Designing an antibody Fv against a HicB family antitoxin

The target is a bacterial HicB family antitoxin from a type II toxin-antitoxin system: MRNYQFTVIVQQDEEGNYLAICPALQGCYAEGETPEEALGYLREVIQLHIEDRQARQEPIYEELFSQRLDIAA

The starting Fv, numbered sequentially along each chain, is: VH: EVQLVESGGGLVQPGGSLRLSCAASGFTFSDYEMSWVRQAPGKGPEWVANINKSGTITHYVDSVKGRFTISRDNAKNSLYLQMNSLRAEDTAVYYCARVRFPFPSFDYWGQGTLVTVSS VL: DIQMTQSPSSLSASVGDRVTVTCRASEFVSLFLNWYQQKPGKAPKVLIYAAVRLQSGVPSRFSGSGSGTDFTLTISSLQPEDFATYYCQQGWSRALTFGQGTKLEIK

In silico complex, binder last:
Amino acid sequence: MRNYQFTVIVQQDEEGNYLAICPALQGCYAEGETPEEALGYLREVIQLHIEDRQARQEPIYEELFSQRLDIAA
Amino acid sequence: EVQLVESGGGLVQPGGSLRLSCAASGFTFSDYEMSWVRQAPGKGPEWVANINKSGTITHYVDSVKGRFTISRDNAKNSLYLQMNSLRAEDTAVYYCARVRFPFPSFDYWGQGTLVTVSS
Amino acid sequence: DIQMTQSPSSLSASVGDRVTVTCRASEFVSLFLNWYQQKPGKAPKVLIYAAVRLQSGVPSRFSGSGSGTDFTLTISSLQPEDFATYYCQQGWSRALTFGQGTKLEIK
Repeated sequence: MRNYQFTVIVQQDEEGNYLAICPALQGCYAEGETPEEALGYLREVIQLHIEDRQARQEPIYEELFSQRLDIAA
Repeated sequence: EVQLVESGGGLVQPGGSLRLSCAASGFTFSDYEMSWVRQAPGKGPEWVANINKSGTITHYVDSVKGRFTISRDNAKNSLYLQMNSLRAEDTAVYYCARVRFPFPSFDYWGQGTLVTVSS
Repeated sequence: DIQMTQSPSSLSASVGDRVTVTCRASEFVSLFLNWYQQKPGKAPKVLIYAAVRLQSGVPSRFSGSGSGTDFTLTISSLQPEDFATYYCQQGWSRALTFGQGTKLEIK
């Protein structure tokens, strides 16, 4: 068993639903009615994406760091 | 055991209204999102509407927006579909379906109730 | 909306055959792809969810594969009770859509 660490992002949509995203894995997200529910669901989705990449022998790259950038527009 | 029982189907003229009900048992109803899925004769299923656990967020297929309203009463373990301004193309068997997360799928379906929209 | 196209539309096969059905999404759906079986007069029944995961109580001769846009349902050794119509369905977008179906008939 390997332990992986991923940075995740939680956003809220216009309807008040929560979207949790794992940027390191393409197409890896989950929705929930609270941030905690969305994160809990995301753990299950991450597990599926790890299993899929392992079955196809594709690399899983882990993040070195993450940062918030201020951008004037 | 999970049970979903639809009722309220029938024959109605174009422009008419009909209200479908779904009685749920065998699971904690308020823990699940619910959908209505319909199937016209000889066709594949078509998702119609979804409602979140609390009933505060709803989504509809474009062809029914403004005409159909999904709602739920968690105290009564019941799901509803109010159908207004019915058209011939709304003729189908209507299923109540439970939605599983985080991998959205319809893991339990009722037996369906037939809605026929005809002159 | 994401269109789901199944192939073939129908096929005939014998008990014991290995059968494959394909499903193509018009857009990326990640691993959010489900397979259903429907027999005449009955509601659909989920067989495979999350592209590859077997629903509890479904025989292991059923399997799913694929990701992104191209998916396959496989029945490794066809049994008499497997003659039915099979549907794929994407769970990626809020406007959930089904394929048109693949009817599997006895030869």

Every structure here, and every gain, loss or tie, is computed rather than measured.

The first variant changes VH Glu33 to Gln, VL Phe28 to Pro, VL Leu31 to Ile and VL Phe32 to His. In the starting design, our baseline, VH Glu33 sits near the target's like-charged Glu33. VL Phe28 rests on target Gln26 and Gly27, VL Leu31 on target Leu48, His49 and Asp52, and VL Phe32 grazes target Gly27, Tyr29 and Val45. The variant is inferior by the score. Gln removes the like-charge pairing, but Pro and His make no steady contact, Ile misses target His49, and VL Ser30 loses target Gly27. The weakened CDR-L1 contact may outweigh any charge relief.

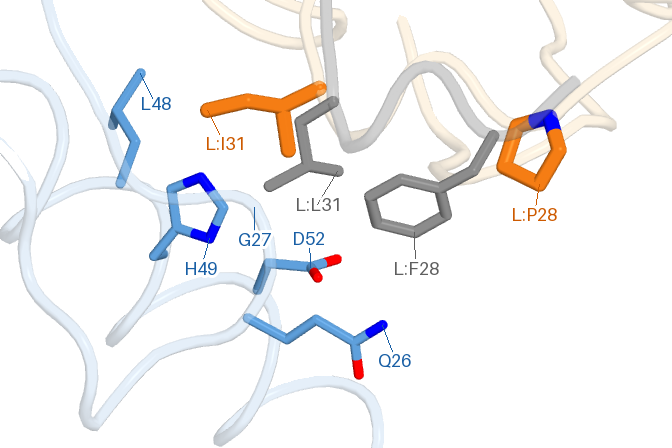
VL Leu31 to Ile and Phe28 to Pro, with old side chains gray, new ones orange, and target Gln26, Gly27, Leu48, His49 and Asp52 blue. Here and below, any dashes link polar atoms that lie close in one sampled model; the text follows the consensus of the predictions, so the two can differ.

Next comes VH Pro102 to Ile, in CDR-H3, where the proline lies against the target's helical Tyr41, Glu44 and Val45. By the score this is far inferior, and no reliable pose emerges. Proline restricts the backbone, so the loop may depend on it for its shape.

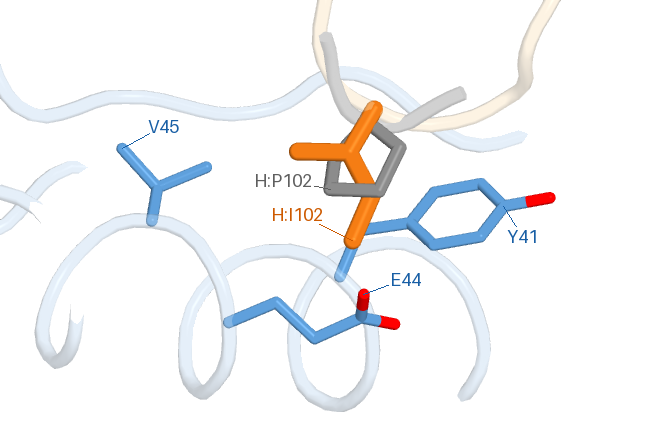
VH Pro102 to Ile, overlaid on the baseline pose, with target Tyr41, Glu44 and Val45.

VH Lys53 to Pro alters a CDR-H2 residue that lies against target Glu33 and hydrogen-bonds to it through backbone, while forming a salt bridge with target Glu37 and a hydrogen bond with target Tyr41. The result is far inferior by the score, with no dependable placement. Proline has neither a positive charge nor a backbone NH, so it probably cannot sustain this network.

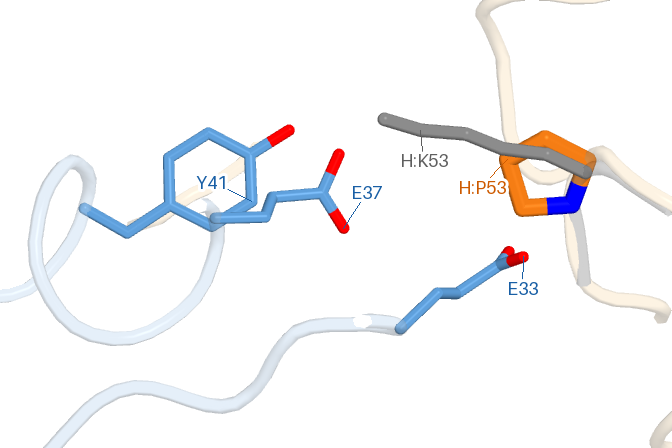
VH Lys53 to Pro, superimposed on the baseline pose, with target Glu33, Glu37 and Tyr41.

Another variant combines VH Ile57 to Asn, VL Phe28 to Tyr, VL Ser30 to Asn and VL Ala50 to Ile. The old residues respectively touch target Glu15, cover target Gln26 and Gly27, hydrogen-bond to the target's Gly27 backbone, and brush target Leu48. The score marks the combination as far inferior. Its pose is uncertain, and no single replacement can be blamed.

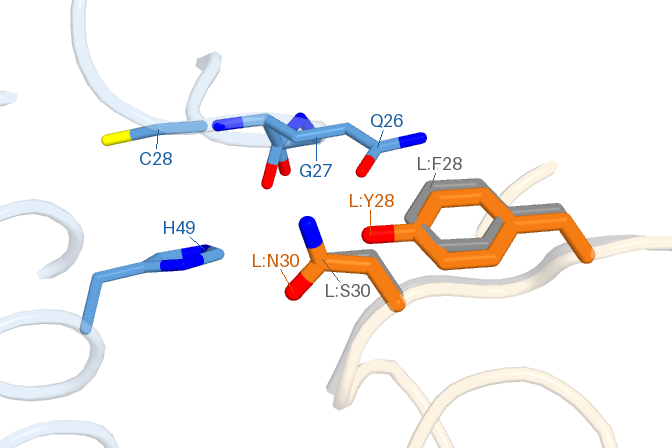
VL Ser30 to Asn and Phe28 to Tyr, overlaid on the baseline pose, with target Gln26, Gly27, Cys28 and His49.

In CDR-L3, VL Trp92 to Tyr replaces a ring that lies on target Gly27 and Tyr29, at a position with a backbone hydrogen bond to that tyrosine. This variant is superior by the score and becomes the baseline. The new Tyr keeps both interactions with target Tyr29, although the Gly27 contact fades and VL Arg53 slips off target Leu48. A smaller ring may fit more easily, but the contacts do not explain the gain.

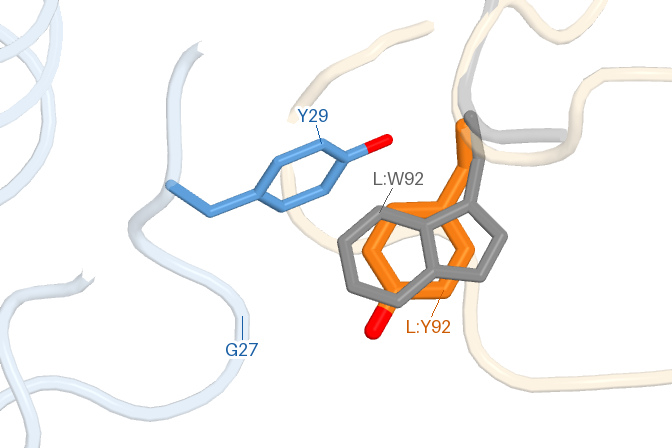
VL Trp92 to Tyr, with target Gly27 and Tyr29.

The next variant brings together VH Lys53 to Arg, VL Phe28 to Gly, VL Leu31 to Gln and VL Tyr92 back to Trp. On the target, these positions engage Glu33 and Glu37; Gln26 and Gly27; Leu48, His49 and Asp52; and Tyr29, respectively. It proves far inferior by the score and cannot be placed with confidence. Losing nonpolar surface in CDR-L1 may contribute, though the effects are inseparable.

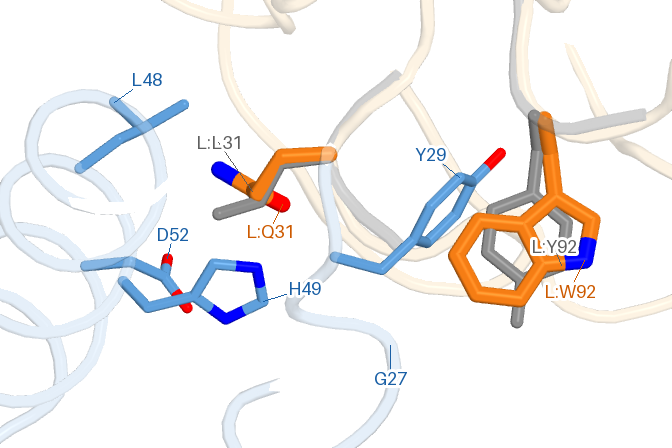
VL Leu31 to Gln and Tyr92 to Trp, set on the baseline pose, with target Gly27, Tyr29, Leu48, His49 and Asp52.

VH Pro102 to Phe puts an aromatic ring where proline meets target Tyr41, Glu44 and Val45. By the score, it is far inferior. Phe reaches the first two but loses Val45, and new contacts elsewhere, including a hydrogen bond from VH Asn52 to target Glu33, do not compensate. Since Ile also fares badly, this site seems to need proline's compact, rigid ring more than nonpolar bulk.

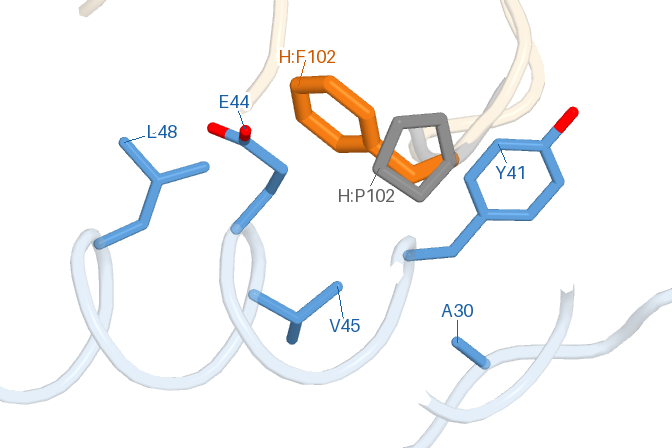
VH Pro102 to Phe, with target Ala30, Tyr41, Glu44, Val45 and Leu48.

VH Glu33 to Asp is then joined by VL Leu31 to Ile, VL Phe32 to Gly and VL Tyr92 to Arg. Beforehand, VH Glu33 is near target Glu33, VL Leu31 touches target Leu48, His49 and Asp52, and both aromatics lean on target Tyr29. The outcome is far inferior by the score, without a trustworthy pose. Asp retains the negative charge, and removing both rings plausibly leaves target Tyr29 poorly supported.

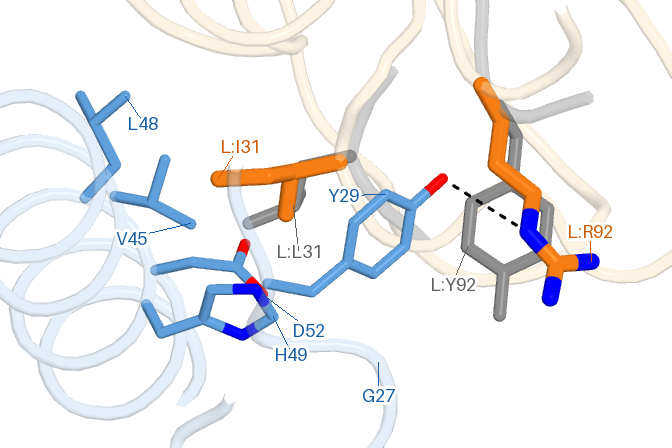
VL Leu31 to Ile and Tyr92 to Arg, with target Gly27, Tyr29, Val45, Leu48, His49 and Asp52.

VL Phe28 to Leu alone changes the side chain covering the target's loop residues Gln26 and Gly27. The score rates it inferior. Leu holds only Gln26, though VL Arg53 regains target Leu48. A flat ring probably covers the exposed backbone of a glycine better than a branched chain does.

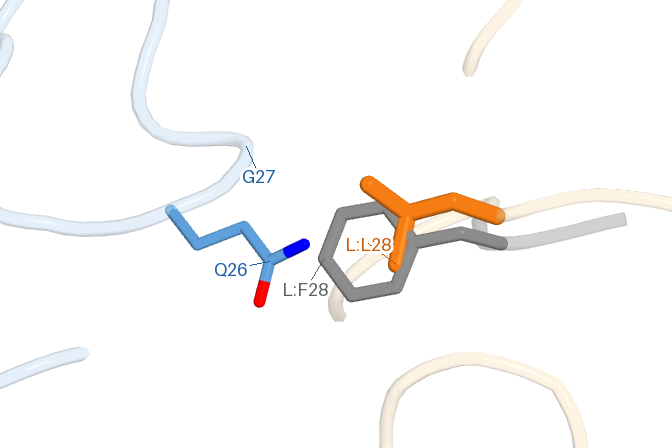
VL Phe28 to Leu, with target Gln26 and Gly27.

The same replacement in CDR-H3, VH Phe101 to Leu, affects a residue resting on target Tyr41. Here the variant is superior by the score, and Leu is carried forward. It preserves that contact, while VH Ser54 gains a hydrogen bond to target Glu33. The smaller side chain may let the neighboring loops settle closer.

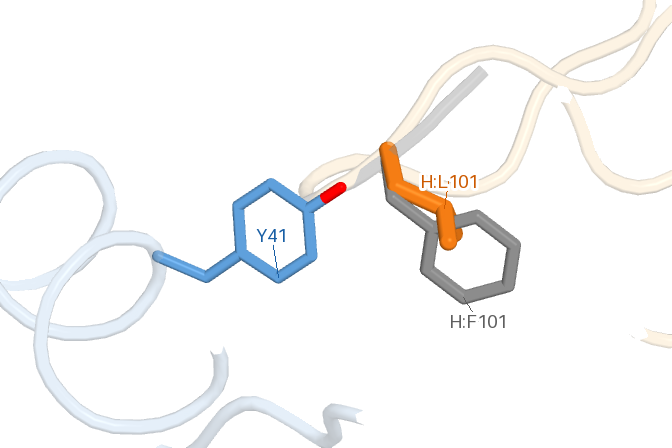
VH Phe101 to Leu, with target Tyr41.

VL Leu31 to His places a polar ring where leucine meets target Leu48, His49 and Asp52. The two designs are comparable by the score, so Leu stays. His keeps these partners and adds a hydrogen bond to target Asp52, but VL Ser30 loses one to target His49. The exchanges may cancel.

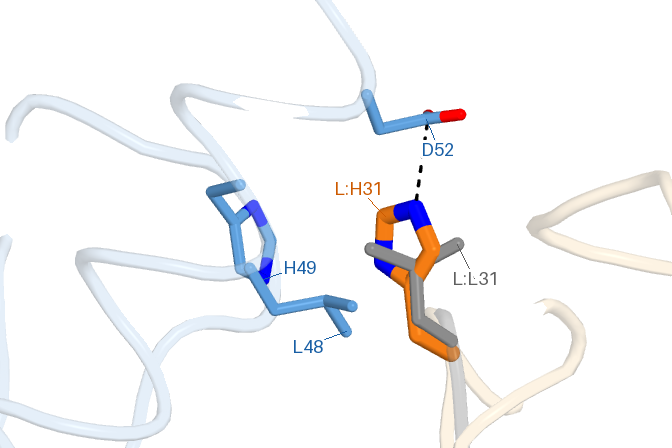
VL Leu31 to His, with target Leu48, His49 and Asp52.

With VL Phe32 to Met, a flexible chain replaces the ring lying on target Tyr29. This is superior by the score and gives a new baseline. Met only skims target Val45 and Leu48, while VL Ala50 now settles against that leucine. Any benefit may therefore come indirectly, through its neighbors' fit.

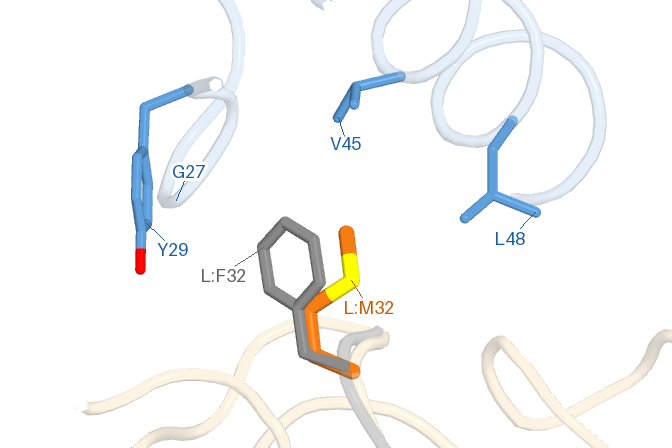
VL Phe32 to Met, with target Gly27, Tyr29, Val45 and Leu48.

VH Ser54 to Phe replaces the serine that hydrogen-bonds to target Glu33. By the score, the variant is inferior. The ring touches the glutamate but cannot donate a hydrogen bond, likely a poor trade beside a carboxylate.

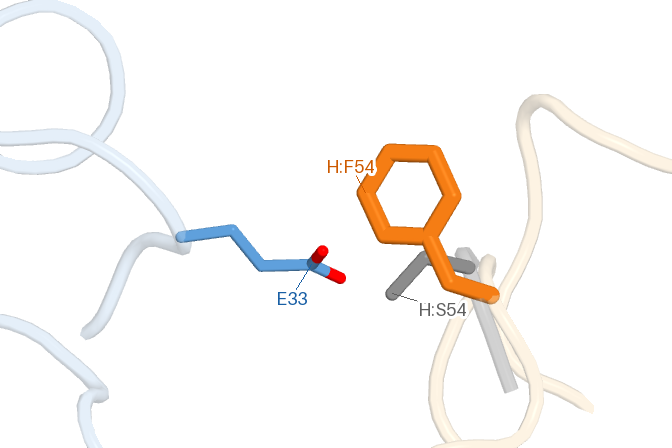
VH Ser54 to Phe, with target Glu33.

VL Tyr92 to Phe removes the hydroxyl from a residue now touching target Gly27 and Tyr29, with its backbone hydrogen bond to the latter intact. The score is essentially level, and Tyr remains. Phe preserves all these interactions, suggesting that the hydroxyl matters little.

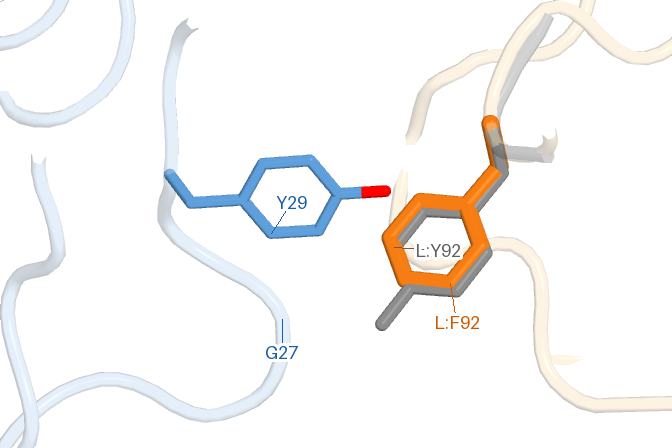
VL Tyr92 to Phe, with target Gly27 and Tyr29.

In CDR-L2, VL Val52 to Ile enlarges a residue that just reaches target Leu48. This variant ties by the score and is not kept. Ile lies against target Leu48, Glu51 and Asp52, but extra nonpolar contact beside charged groups may be worth little.

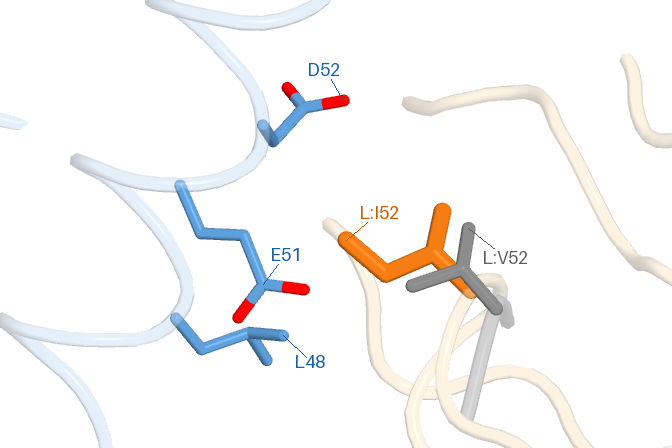
VL Val52 to Ile, with target Leu48, Glu51 and Asp52.

VH Phe103 to Ile changes the ring that spans the target's helical Glu44, Val45 and Leu48. It comes out inferior by the score. Ile retains only Leu48. VL Met32 picks up target Tyr29, but VH Ser54 loses its hydrogen bond and VL Tyr92 loses target Gly27. The ring's reach along the helix appears to matter.

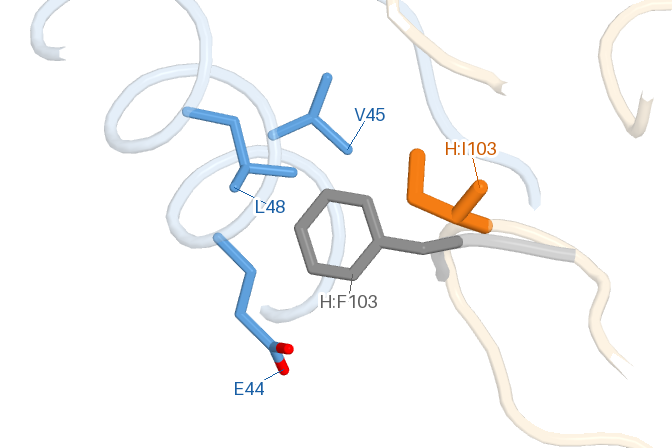
VH Phe103 to Ile, with target Glu44, Val45 and Leu48.

Another combination changes VH Glu33 to Lys, VH Pro104 to Arg, VL Met32 back to Phe and VL Arg94 to Tyr. VH Glu33 still sits near target Glu33, VH Pro104 has no steady partner, VL Met32 skims target Val45 and Leu48, and VL Arg94 forms a salt bridge with target Glu15. The variant is superior by the score and becomes the baseline. The new Lys and Arg both form salt bridges with target Glu31, and Arg also hydrogen-bonds to target Tyr29. Phe lies on target Tyr29 and Val45, and VH Leu101 gains target Glu31. The new Tyr has no stable contact, VH Ser54 loses its hydrogen bond, and VL Ala50 and Arg53 leave target Leu48. Better charge matching is a plausible cause, though no replacement is tested alone.

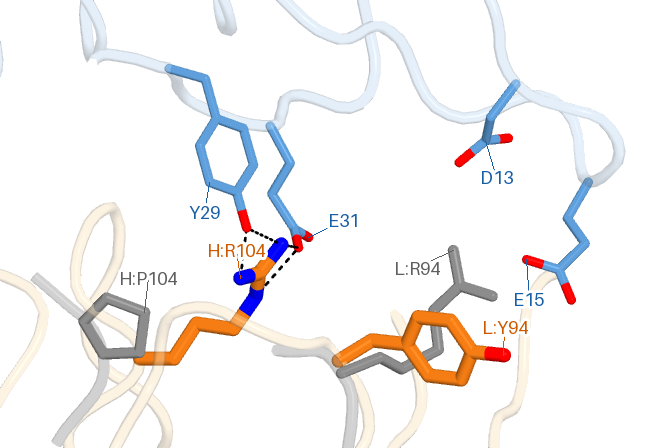
VL Arg94 to Tyr and VH Pro104 to Arg, with target Asp13, Glu15, Tyr29 and Glu31.

This design is the best overall, far superior to the start by the score, with a confidently predicted interface. It carries VH Lys33, Leu101 and Arg104, and VL Tyr92 and Tyr94: VH: EVQLVESGGGLVQPGGSLRLSCAASGFTFSDYKMSWVRQAPGKGPEWVANINKSGTITHYVDSVKGRFTISRDNAKNSLYLQMNSLRAEDTAVYYCARVRLPFRSFDYWGQGTLVTVSS VL: DIQMTQSPSSLSASVGDRVTVTCRASEFVSLFLNWYQQKPGKAPKVLIYAAVRLQSGVPSRFSGSGSGTDFTLTISSLQPEDFATYYCQQGYSYALTFGQGTKLEIK

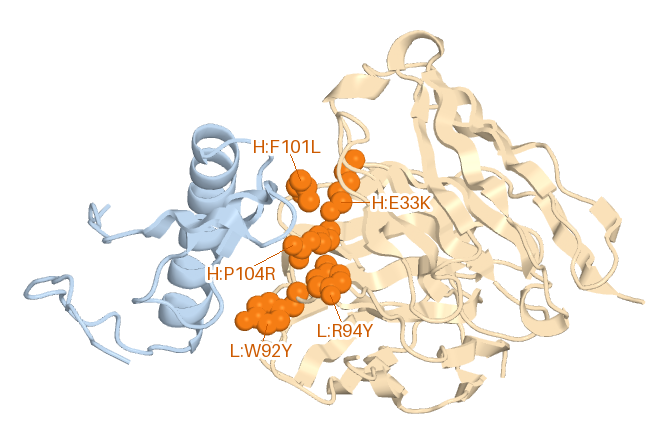
The final complex, with the target pale blue, the binder pale orange and side chains that differ from the start as orange spheres.

The predictions favor positive charge facing this target's acidic residues: VH Lys53 at target Glu37 and, on evidence from a combined variant, VH Lys33 and Arg104 at target Glu31. Against the target helix from Tyr41 to Leu48, they favor a modest nonpolar residue at VH 101, proline at VH 102 and an aromatic ring at VH 103. Around target Gln26, Gly27 and Tyr29, they favor Phe at VL 28 and Tyr or Phe at VL 92. VL 31 accepts Leu or His, while at VL 32 Met is preferred in isolation, although Phe appears in the best design.

The same predictions argue against replacing VH Pro102 with bulkier nonpolar residues, putting proline at VH 53, trading the rings at VH 103 or VL 28 for branched chains, and placing Phe at VH 54 beside target Glu33.